The target is a cysteine proteinase inhibitor from Pentapetalae, or possibly one domain of it.

Target sequence: MKLGGVHDLRGNQNSGEIESLARFAIQEHNNKENKVLEFKKIVKAREQVVAGTMYHLTLEAKEGDKTKNFEAKVWVKPWMNFKQLQEFKESSS

Starting antibody Fv, with the heavy and light chains each numbered sequentially: VH: EVQLVESGAEVKKPGSSVKVSCKASGGTFDNYAFSWVRQAPGQGLEWMGGIRPAYGTSNYAQKFQGRVTITADRSTSTVYMELSGLRSEDTAVYYCARGRDDPDSDALDLWGRGTLVTVSS VL: QSVLTQPPSASGTPGQRVTISCSGSSSNIGRRYVYWYQQLPGTAPKLLIYRNSDRPSGVPDRFSGSKSGTSASLAISGLRSEDEADYYCATADRSLKAIVFGGGTKLTVL

Backbone model:
């Protein structure tokens, strides 16, 4: 497997595009797992060269009254108008 | 054998439309992304757009926005490209090509033989 | 005037090593896999190199690809007359949201 290194998107993690991916990840997770997580903010965003881009997002989201951190991987190929949630899990802080 | 079979050559008048088909045989159609790439005589390769048949979503190069439509028919494993408002500079060989759609690779690993579309008055 | 710049031609004699450059930017080669396609006269393009440097089955190891920064290179060692073809680099461009090809390099084997 020859995946590229994971690189920090410092300065770009709060862009509208990255926020859209974060909200997509939460929406996909909520739908798949019958959850009602509410997006709060992006804590960290990194990108990885694959066939396209793999975004590694550290997210803060509200579950009920508790705010928690999650890790999401979103695979994007803009030339195919494509994105897909690859992984979503609660992070251990 | 796995192959992409495109429809036959066409001669078109300026201002008309052409619809080229690309039938995939062998393998699982839904596991691939398909692209249309054209090549004018003596010129290089030019990506027009692509589609993921499993999702029915497509995207087009800016140059062709508004003139190109790429669709797929999953029941016949066929991808289509329709180009409207034809001009003489649209004379080219039109290739369909596919790639496996996963994070490890999406290279265009299989190409059709191409369809010559000639636009002349 | 391609987004990816290749020399329009290259040449070599049998047995020699030739390289073909592909110059791009941070919106494409700098952040995406590079692919190389060989187009023999009168034929469709064929995948030659993927993921910057990998060879599909059936492509001899005298073809090699590399990438550094915003540029890529295809090297052909042990040049043979059957290598006479057009060679295209390709990648995705983030700004254009499209696959882009280089202008192509016609390789002549003398």
């Amino acid at each position: 497997m020859k995946l590229g290194g994971v690189h920090d998107l410092r300065g770009n993690q709060n862009s509208g595009e990255i926020e859209s991916l974060a909200r997509f990840a939460i929406q996909e997770h909520n739908n798949k797992e019958n959850k009602v997580l509410e997006f709060k903010k992006i804590v960290k965003a990194r990108e990885q060269v694959v066939a396209g881009t793999m975004y590694h997002l550290t997210l803060e989201a509200k579950e009920g009254d508790k705010t928690k951190n999650f890790e999401a991987k979103v695979w994007v190929k803009p030339w195919m108008n494509f994105k897909q949630l690859q992984e979503f899990k609660e992070s251990s802080s | 054998e796995v192959q992409l079979v495109e429809s036959g050559a066409e001669v078109k008048k300026p201002g008309s439309s052409v619809k080229v088909s690309c039938k995939a045989s062998g393998g699982t159609f839904d596991n691939y992304a398909f692209s249309w790439v054209r090549q004018a005589p003596g010129q290089g390769l030019e990506w027009m757009g692509g589609i993921r048949p499993a999702y029915g979503t497509s995207n087009y190069a800016q140059k062709f926005q508004g003139r190109v439509t790429i669709t797929a028919d999953r029941s016949t494993s066929t991808v289509y490209m329709e180009l409207s408002g034809l001009r003489s500079e649209d004379t080219a060989v039109y290739y369909c090509a596919r790639g496996r759609d996963d994070p490890d690779s999406d290279a265009l690993d299989l190409w059709g033989r191409g369809t010559l579309v000639t636009v002349s008055s | 005037q391609s987004v990816l710049t290749q020399p329009p031609s290259a040449s070599g004699t049998p047995g020699q090593r030739v390289t073909i450059s592909c110059s791009g930017s941070s919106s494409n080669i700098g952040r995406r896999y590079v692919y190389w396609y060989q187009q023999l006269p009168g034929t469709a393009p064929k995948l030659l190199i993927y993921r910057n440097s990998d060879r599909p089955s059936g492509v001899p190891d005298r073809f090699s690809g590399s990438k550094s920064g915003t540029s890529a290179s295809l090297a052909i060692s042990g040049l043979r007359s059957e290598d006479e073809a057009d060679y295209y680099c390709a990648t995705a461009d983030r700004s254009l949201k499209a696959i882009v090809f280089g202008g192509g390099t016609k390789l002549t084997v003398l």

All structures here are computed, and every effect on binding is a prediction drawn from them, not a measurement.

The first step, heavy A33P/G50D, makes the modelled interaction weaker. Heavy Ala33 in CDR-H1 and Gly50 in CDR-H2 both lie at the edge of the target's Met80, and the variant cannot be placed reliably on the target. Proline may strain the backbone, or aspartate may crowd a nonpolar neighbor with a charge, but the two effects cannot be separated. The starting design is kept.

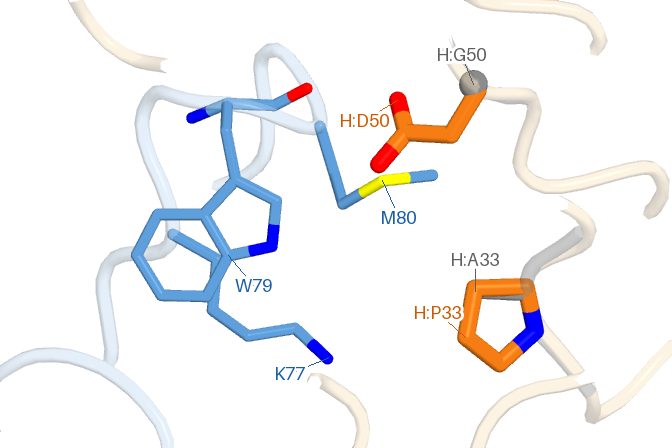
Heavy A33P/G50D laid onto the starting pose near target Lys77, Trp79 and Met80, with old side chains gray, new ones orange and target residues blue. Throughout, dashed lines are the polar contacts of just the one model drawn; the description keeps to bonds found in a majority of the models.

Heavy F34K leaves the predicted interaction about the same. Neither phenylalanine nor lysine at this CDR-H1 position makes lasting contact with the target, which probably explains why so drastic a change in chemistry goes unnoticed. The mutation is not retained.

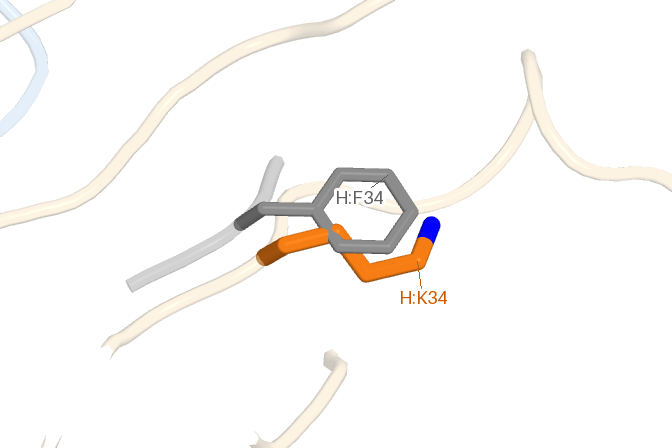
Heavy F34K, with no target residue near enough to be drawn.

With heavy R52V, the modelled interaction gets stronger. Arginine at this CDR-H2 position rests against the target's Met80 and Phe82, and valine keeps both contacts with a compact, uncharged side chain. Nearby, heavy Tyr55 now meets Phe82, while heavy Thr57 hydrogen-bonds to the backbone of Met80 and lies against Asn81. A reasonable inference is that valine suits this nonpolar patch and lets the rest of the loop settle closer. The variant becomes the best design so far.

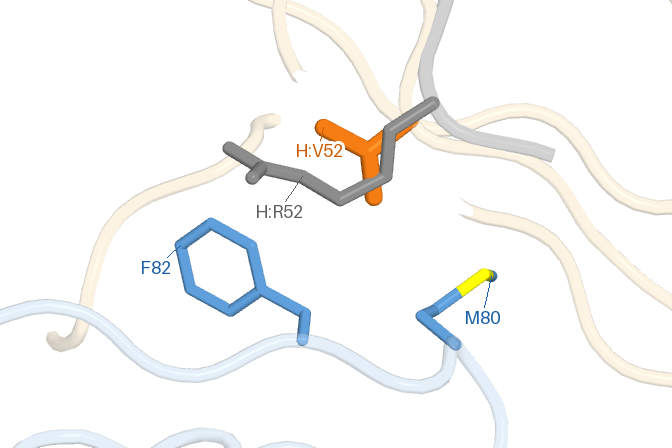
Heavy R52V beside target Met80 and Phe82.

Heavy P103L is strongly disfavored by the calculation. In the best design so far, this CDR-H3 proline nestles among the target's Val50, Met54 and Trp75, and its backbone hydrogen-bonds to that of Ala51. With leucine, no dependable binding geometry emerges. Leucine is also nonpolar, so the loss may reflect its greater reach or the removal of the ring that restrains the loop. Proline stays.

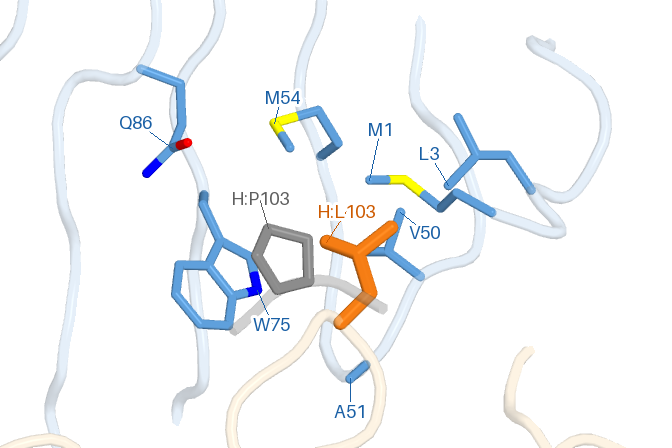
Heavy P103L laid onto the earlier pose, among target residues including Val50, Ala51, Met54 and Trp75.

The next step, heavy P103N/S105Y, makes the modelled interaction much weaker. Asparagine puts a polar amide in the proline's nonpolar site, and tyrosine adds a large ring where heavy Ser105 only grazes the target's Ala51. Either could disturb CDR-H3, and the variant's placement is too uncertain to show which does. Both mutations are dropped.

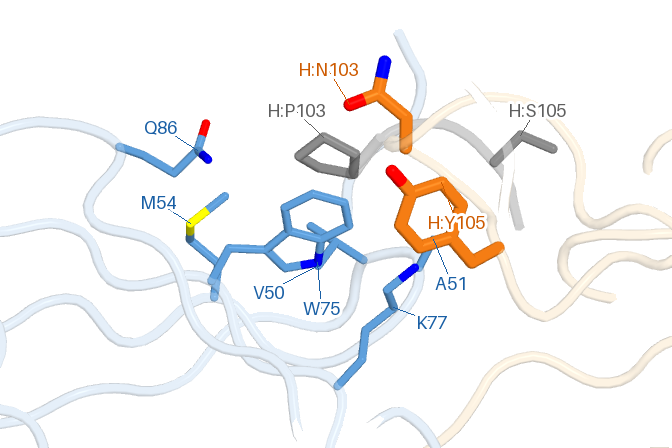
Heavy P103N/S105Y laid onto the earlier pose near target Val50, Ala51, Met54, Trp75, Lys77 and Gln86.

For heavy P103I, predicted binding falls sharply, and the complex again has no trustworthy arrangement. Isoleucine, like leucine, offers hydrocarbon to the target's Val50, Met54 and Trp75, yet cannot stand in for proline. Together, the replacements suggest that this site depends on proline's compact shape and constrained backbone, which may hold the loop ready for its hydrogen bond to Ala51. The best design so far is unchanged.

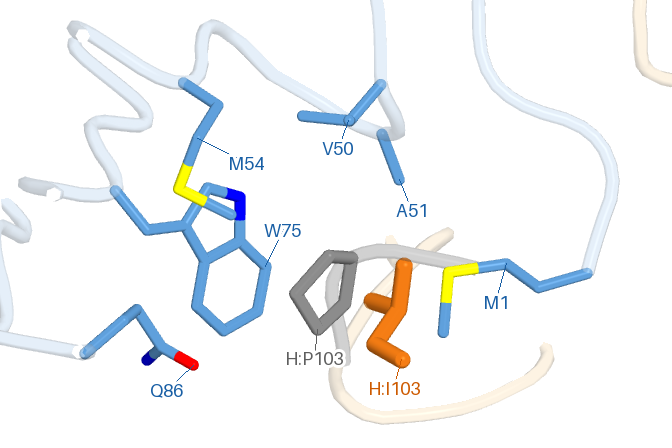
Heavy P103I laid onto the earlier pose, with target Val50, Ala51, Met54 and Trp75 among the residues shown.

The calculation heavily disfavors light A98F. Alanine at this CDR-L3 position just brushes the target's Trp79, and the phenylalanine variant finds no convincing fit. An aromatic ring can pair well with tryptophan, but only if there is room. The neighboring light Ala92 and Ile99 already lie against Trp79, so crowding is a plausible cause. Alanine is kept.

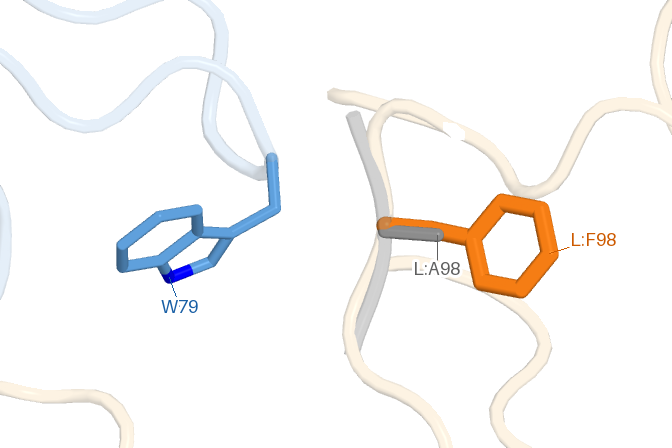
Light A98F laid onto the earlier pose beside target Trp79.

Heavy Y55N with light R32Y makes the modelled interaction much stronger. In CDR-H2, asparagine preserves the old tyrosine's contact with the target's Phe82 and trades a hydrogen bond to Gln84 for one to the backbone of Lys83. In CDR-L1, the arginine that hydrogen-bonded to the target's Thr53 gives way to a tyrosine lying against Gly52 and Trp79. Glycine leaves a surface open to a flat ring, and tryptophan offers an aromatic partner.

Heavy Asn59 also gains a hydrogen bond to the backbone of Trp79, while light Arg31 loses its salt bridge to Glu47 and light Tyr33 its hydrogen bond to the backbone of Lys2. A closer fit around Trp79 may outweigh these losses, although neither mutation can be credited alone. Both are carried into the best design so far.

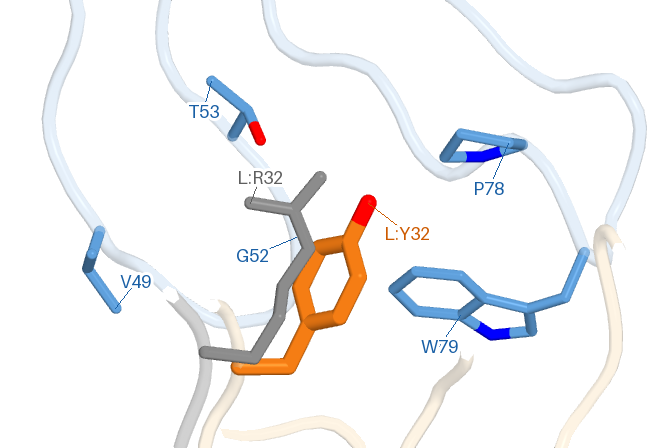
Light R32Y with target Val49, Gly52, Thr53, Pro78 and Trp79.

Light R94H has little effect on predicted binding. The CDR-L3 arginine forms a salt bridge with Glu17 on the target's helix, whereas the shorter, mostly neutral histidine only skims Glu17 and Pro78. The ion pair seems to add little, perhaps because water competes for both charges. Arginine remains.

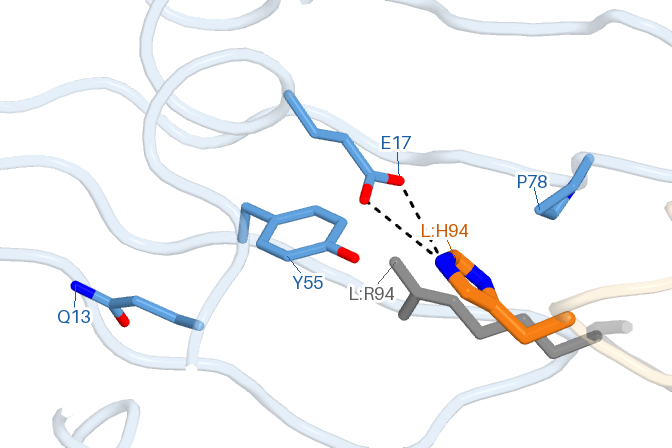
Light R94H near target Gln13, Glu17, Tyr55 and Pro78.

After light K97F, the modelled interaction is essentially unchanged. Both side chains at this CDR-L3 position lean on the target's Pro78, and in the variant light Arg94 touches that proline too. Lysine's hydrocarbon stem apparently serves as well as an aromatic ring here, and the mutation is not adopted.

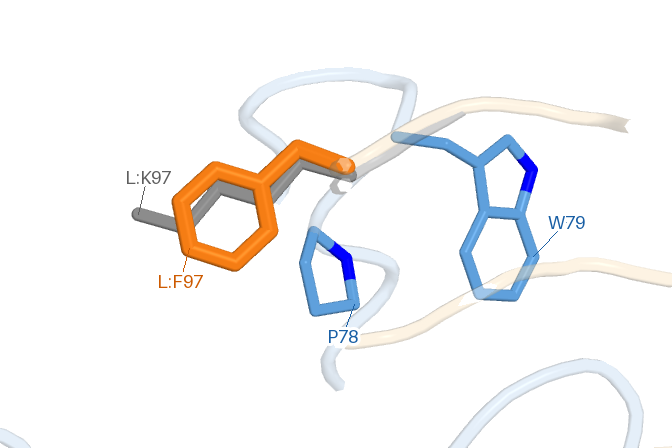
Light K97F beside target Pro78 and Trp79.

Heavy I51V/D106A is disfavored by the calculation. At position 51 in CDR-H2, both isoleucine and valine are only marginally in touch with the target's Met80. The contacts change more in CDR-H3, where Asp106 lies against the target's Ala51 and forms a salt bridge with Lys77, while alanine only brushes Ala51 and Trp79. Heavy Thr57 also loses its hold on Asn81, and heavy Asp101 its contact with Trp75. The missing salt bridge is a likely contributor, though the paired mutations leave that unproven. Neither is kept.

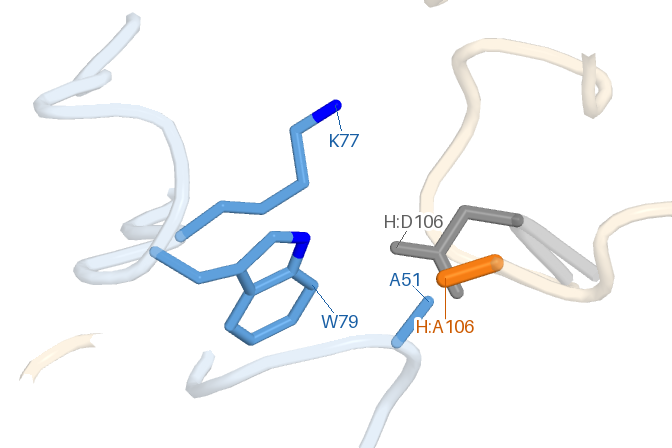
Heavy D106A with target Ala51, Lys77 and Trp79.

The calculation is largely indifferent to heavy D104Q. This CDR-H3 aspartate has no steady partner, while glutamine reaches Met1 at the target's amino terminus. Heavy Thr57 meanwhile loses its hydrogen bond and other contact with Asn81. The changes may offset each other, or both may be minor. Aspartate is retained.

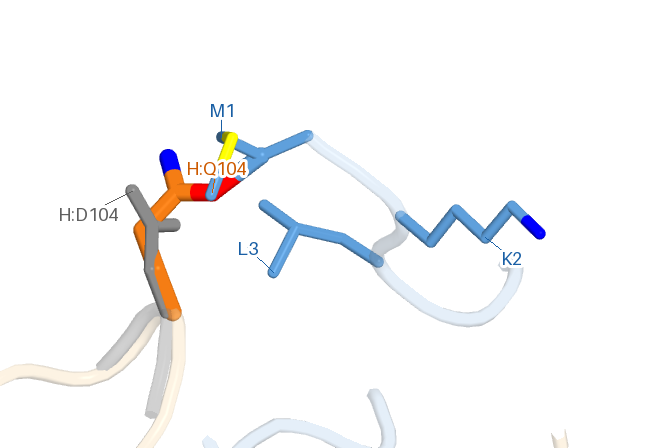
Heavy D104Q near target Met1, Lys2 and Leu3.

The modelled interaction gets weaker with heavy T57N and light Y35W. Heavy Thr57 hydrogen-bonds to the backbone of the target's Met80 and Asn81, but asparagine stays only loosely associated with them and with Phe82. Heavy Asn55 slips off Phe82 as well. In CDR-L1, tryptophan loses the faint contact that Tyr35 has with the target's Ala51, although light Arg31 regains its salt bridge to Glu47. A loosened CDR-H2 would account for the decline, but the tryptophan may share the blame. The pair is discarded.

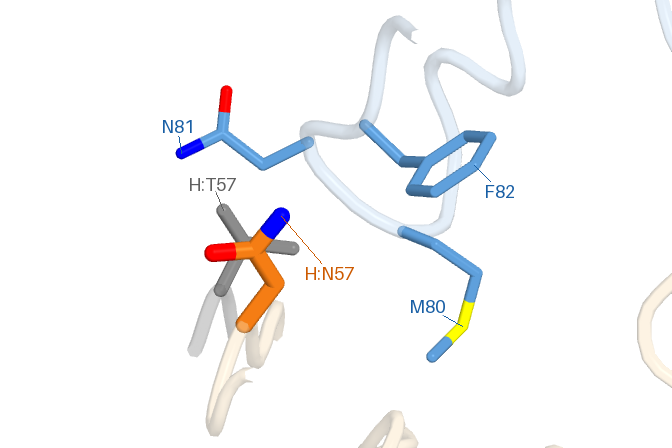
Heavy T57N beside target Met80, Asn81 and Phe82.

Light I99V is neither favored nor disfavored by the calculation. Valine, one carbon smaller, maintains this CDR-L3 contact with the target's Trp79, so either branched nonpolar side chain appears sufficient. Elsewhere, light Arg51 reaches Met1, and heavy Thr57 gives up its hydrogen bond to the Asn81 backbone, again without evident cost. Isoleucine stays.

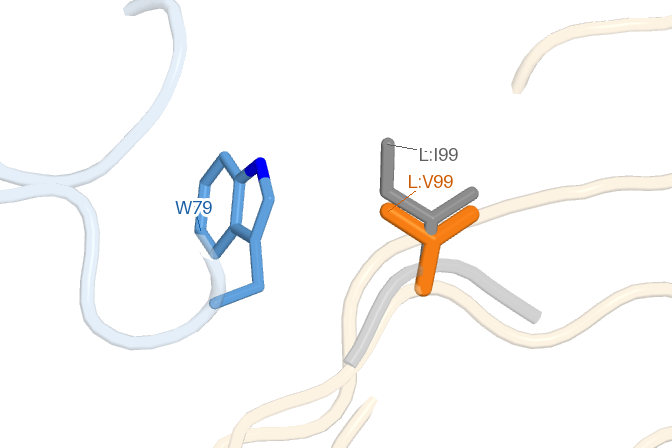
Light I99V next to target Trp79.

With light Y33V, predicted binding holds roughly steady. The CDR-L1 tyrosine covers the target's Leu3, Val49, Val50 and Ala51, while valine makes only glancing contact with Val49 and Val50. New contacts from light Arg51 to Lys2 and Leu3 may compensate, but the contacts do not clearly explain why losing the ring costs so little. Tyrosine is kept.

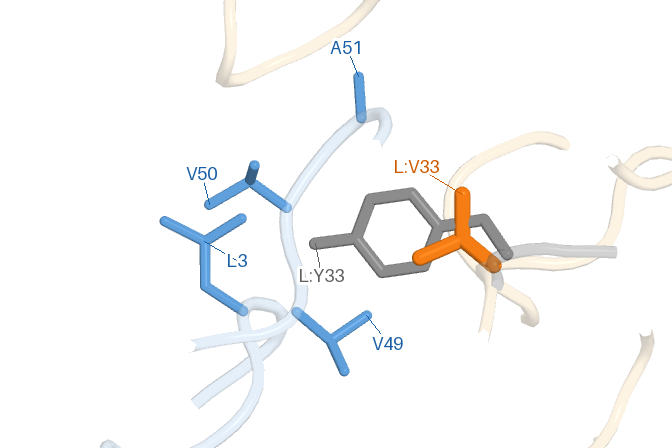
Light Y33V with target Leu3, Val49, Val50 and Ala51.

Heavy D101N is favored by the calculation. The CDR-H3 aspartate lies against the target's Trp75 and Phe82 and forms a salt bridge with Lys77. Asparagine keeps the Trp75 contact, gives up Phe82, and engages Lys77 through a hydrogen bond. Since heavy Asp106 already supplies a countercharge for that lysine, a neutral amide may satisfy it while avoiding the cost of stripping water from a carboxylate beside aromatic rings. This variant is now the best design so far.

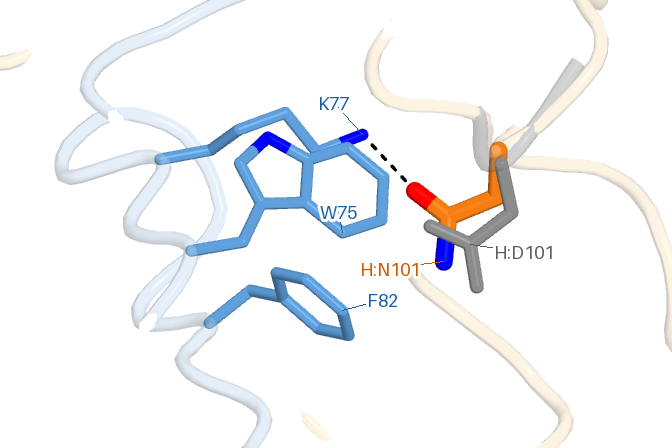
Heavy D101N among target Trp75, Lys77 and Phe82.

Heavy T57L/N101E leaves the modelled interaction far weaker. Leucine has no hydroxyl, loses threonine's hydrogen bond to the backbone of the target's Met80, and makes only light contact with Met80 and Asn81. Heavy Asn55 again parts from Phe82. Glutamate brings back a negative charge on a longer side chain, yet does not pair with Lys77 and merely skirts Trp75 and Phe82. Both sites seem to prefer a short polar residue, though their shares of the loss are unknown. Neither mutation is carried forward.

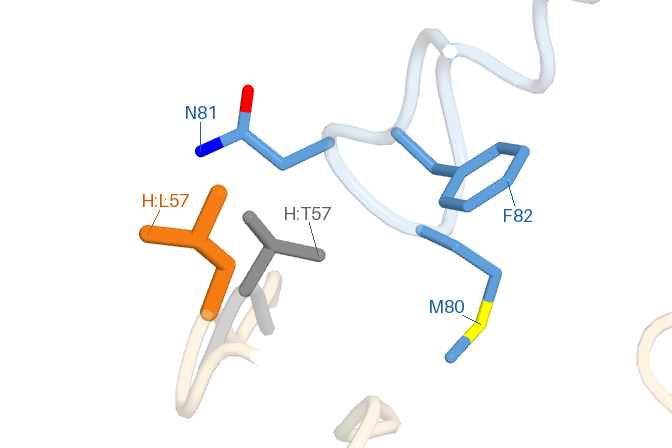
Heavy T57L near target Met80, Asn81 and Phe82.

The best design overall carries heavy R52V/Y55N/D101N and light R32Y. Its interface is modelled with confidence, and its predicted binding is much stronger than that of the starting antibody.

Final sequence: VH: EVQLVESGAEVKKPGSSVKVSCKASGGTFDNYAFSWVRQAPGQGLEWMGGIVPANGTSNYAQKFQGRVTITADRSTSTVYMELSGLRSEDTAVYYCARGRNDPDSDALDLWGRGTLVTVSS VL: QSVLTQPPSASGTPGQRVTISCSGSSSNIGRYYVYWYQQLPGTAPKLLIYRNSDRPSGVPDRFSGSKSGTSASLAISGLRSEDEADYYCATADRSLKAIVFGGGTKLTVL

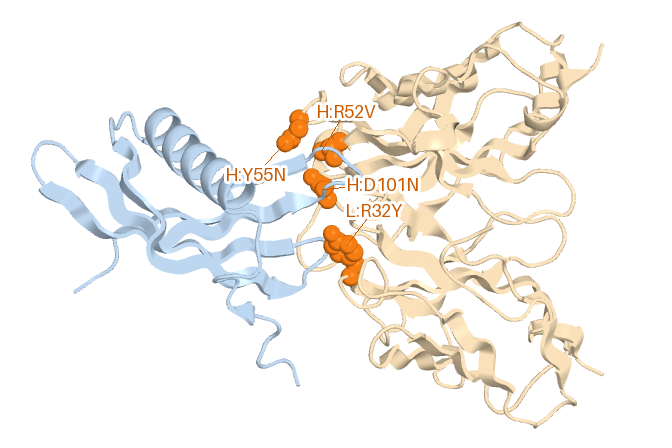
The final complex, with the target pale blue, the antibody pale orange and the side chains that differ from the start as orange spheres.

The predictions favor a binder that fits closely around two target loops, Val50 to Gly52 and Pro78 to Asn81, and their flanking strands. On the first, heavy Pro103 meets Val50, Met54 and Trp75 and bonds backbone to backbone with Ala51. On the second, Trp79 is enclosed by heavy Trp47 and Asn59 and light Tyr32, Ala92 and Ile99, while Met80 and Phe82 suit a small nonpolar residue at heavy 52. Short polar side chains complete the fit, with heavy Thr57 and Asn59 bonding to the target backbone, Asn101 and Asp106 sharing Lys77, and Asn55 lying against Phe82. The support for heavy Asn55, Thr57 and Asp106 and light Tyr32 comes from paired mutations and is less direct.

The calculations argue against replacing heavy Pro103 or adding bulk at light 98, and they prefer neutral residues to the original charged ones at heavy 52 and 101. Heavy 34 and 104 and light 33, 94, 97 and 99 tolerate the substitutions tried without a predicted gain. Overall, the modelled target appears to reward compact shape and well-placed hydrogen bonds more than additional salt bridges.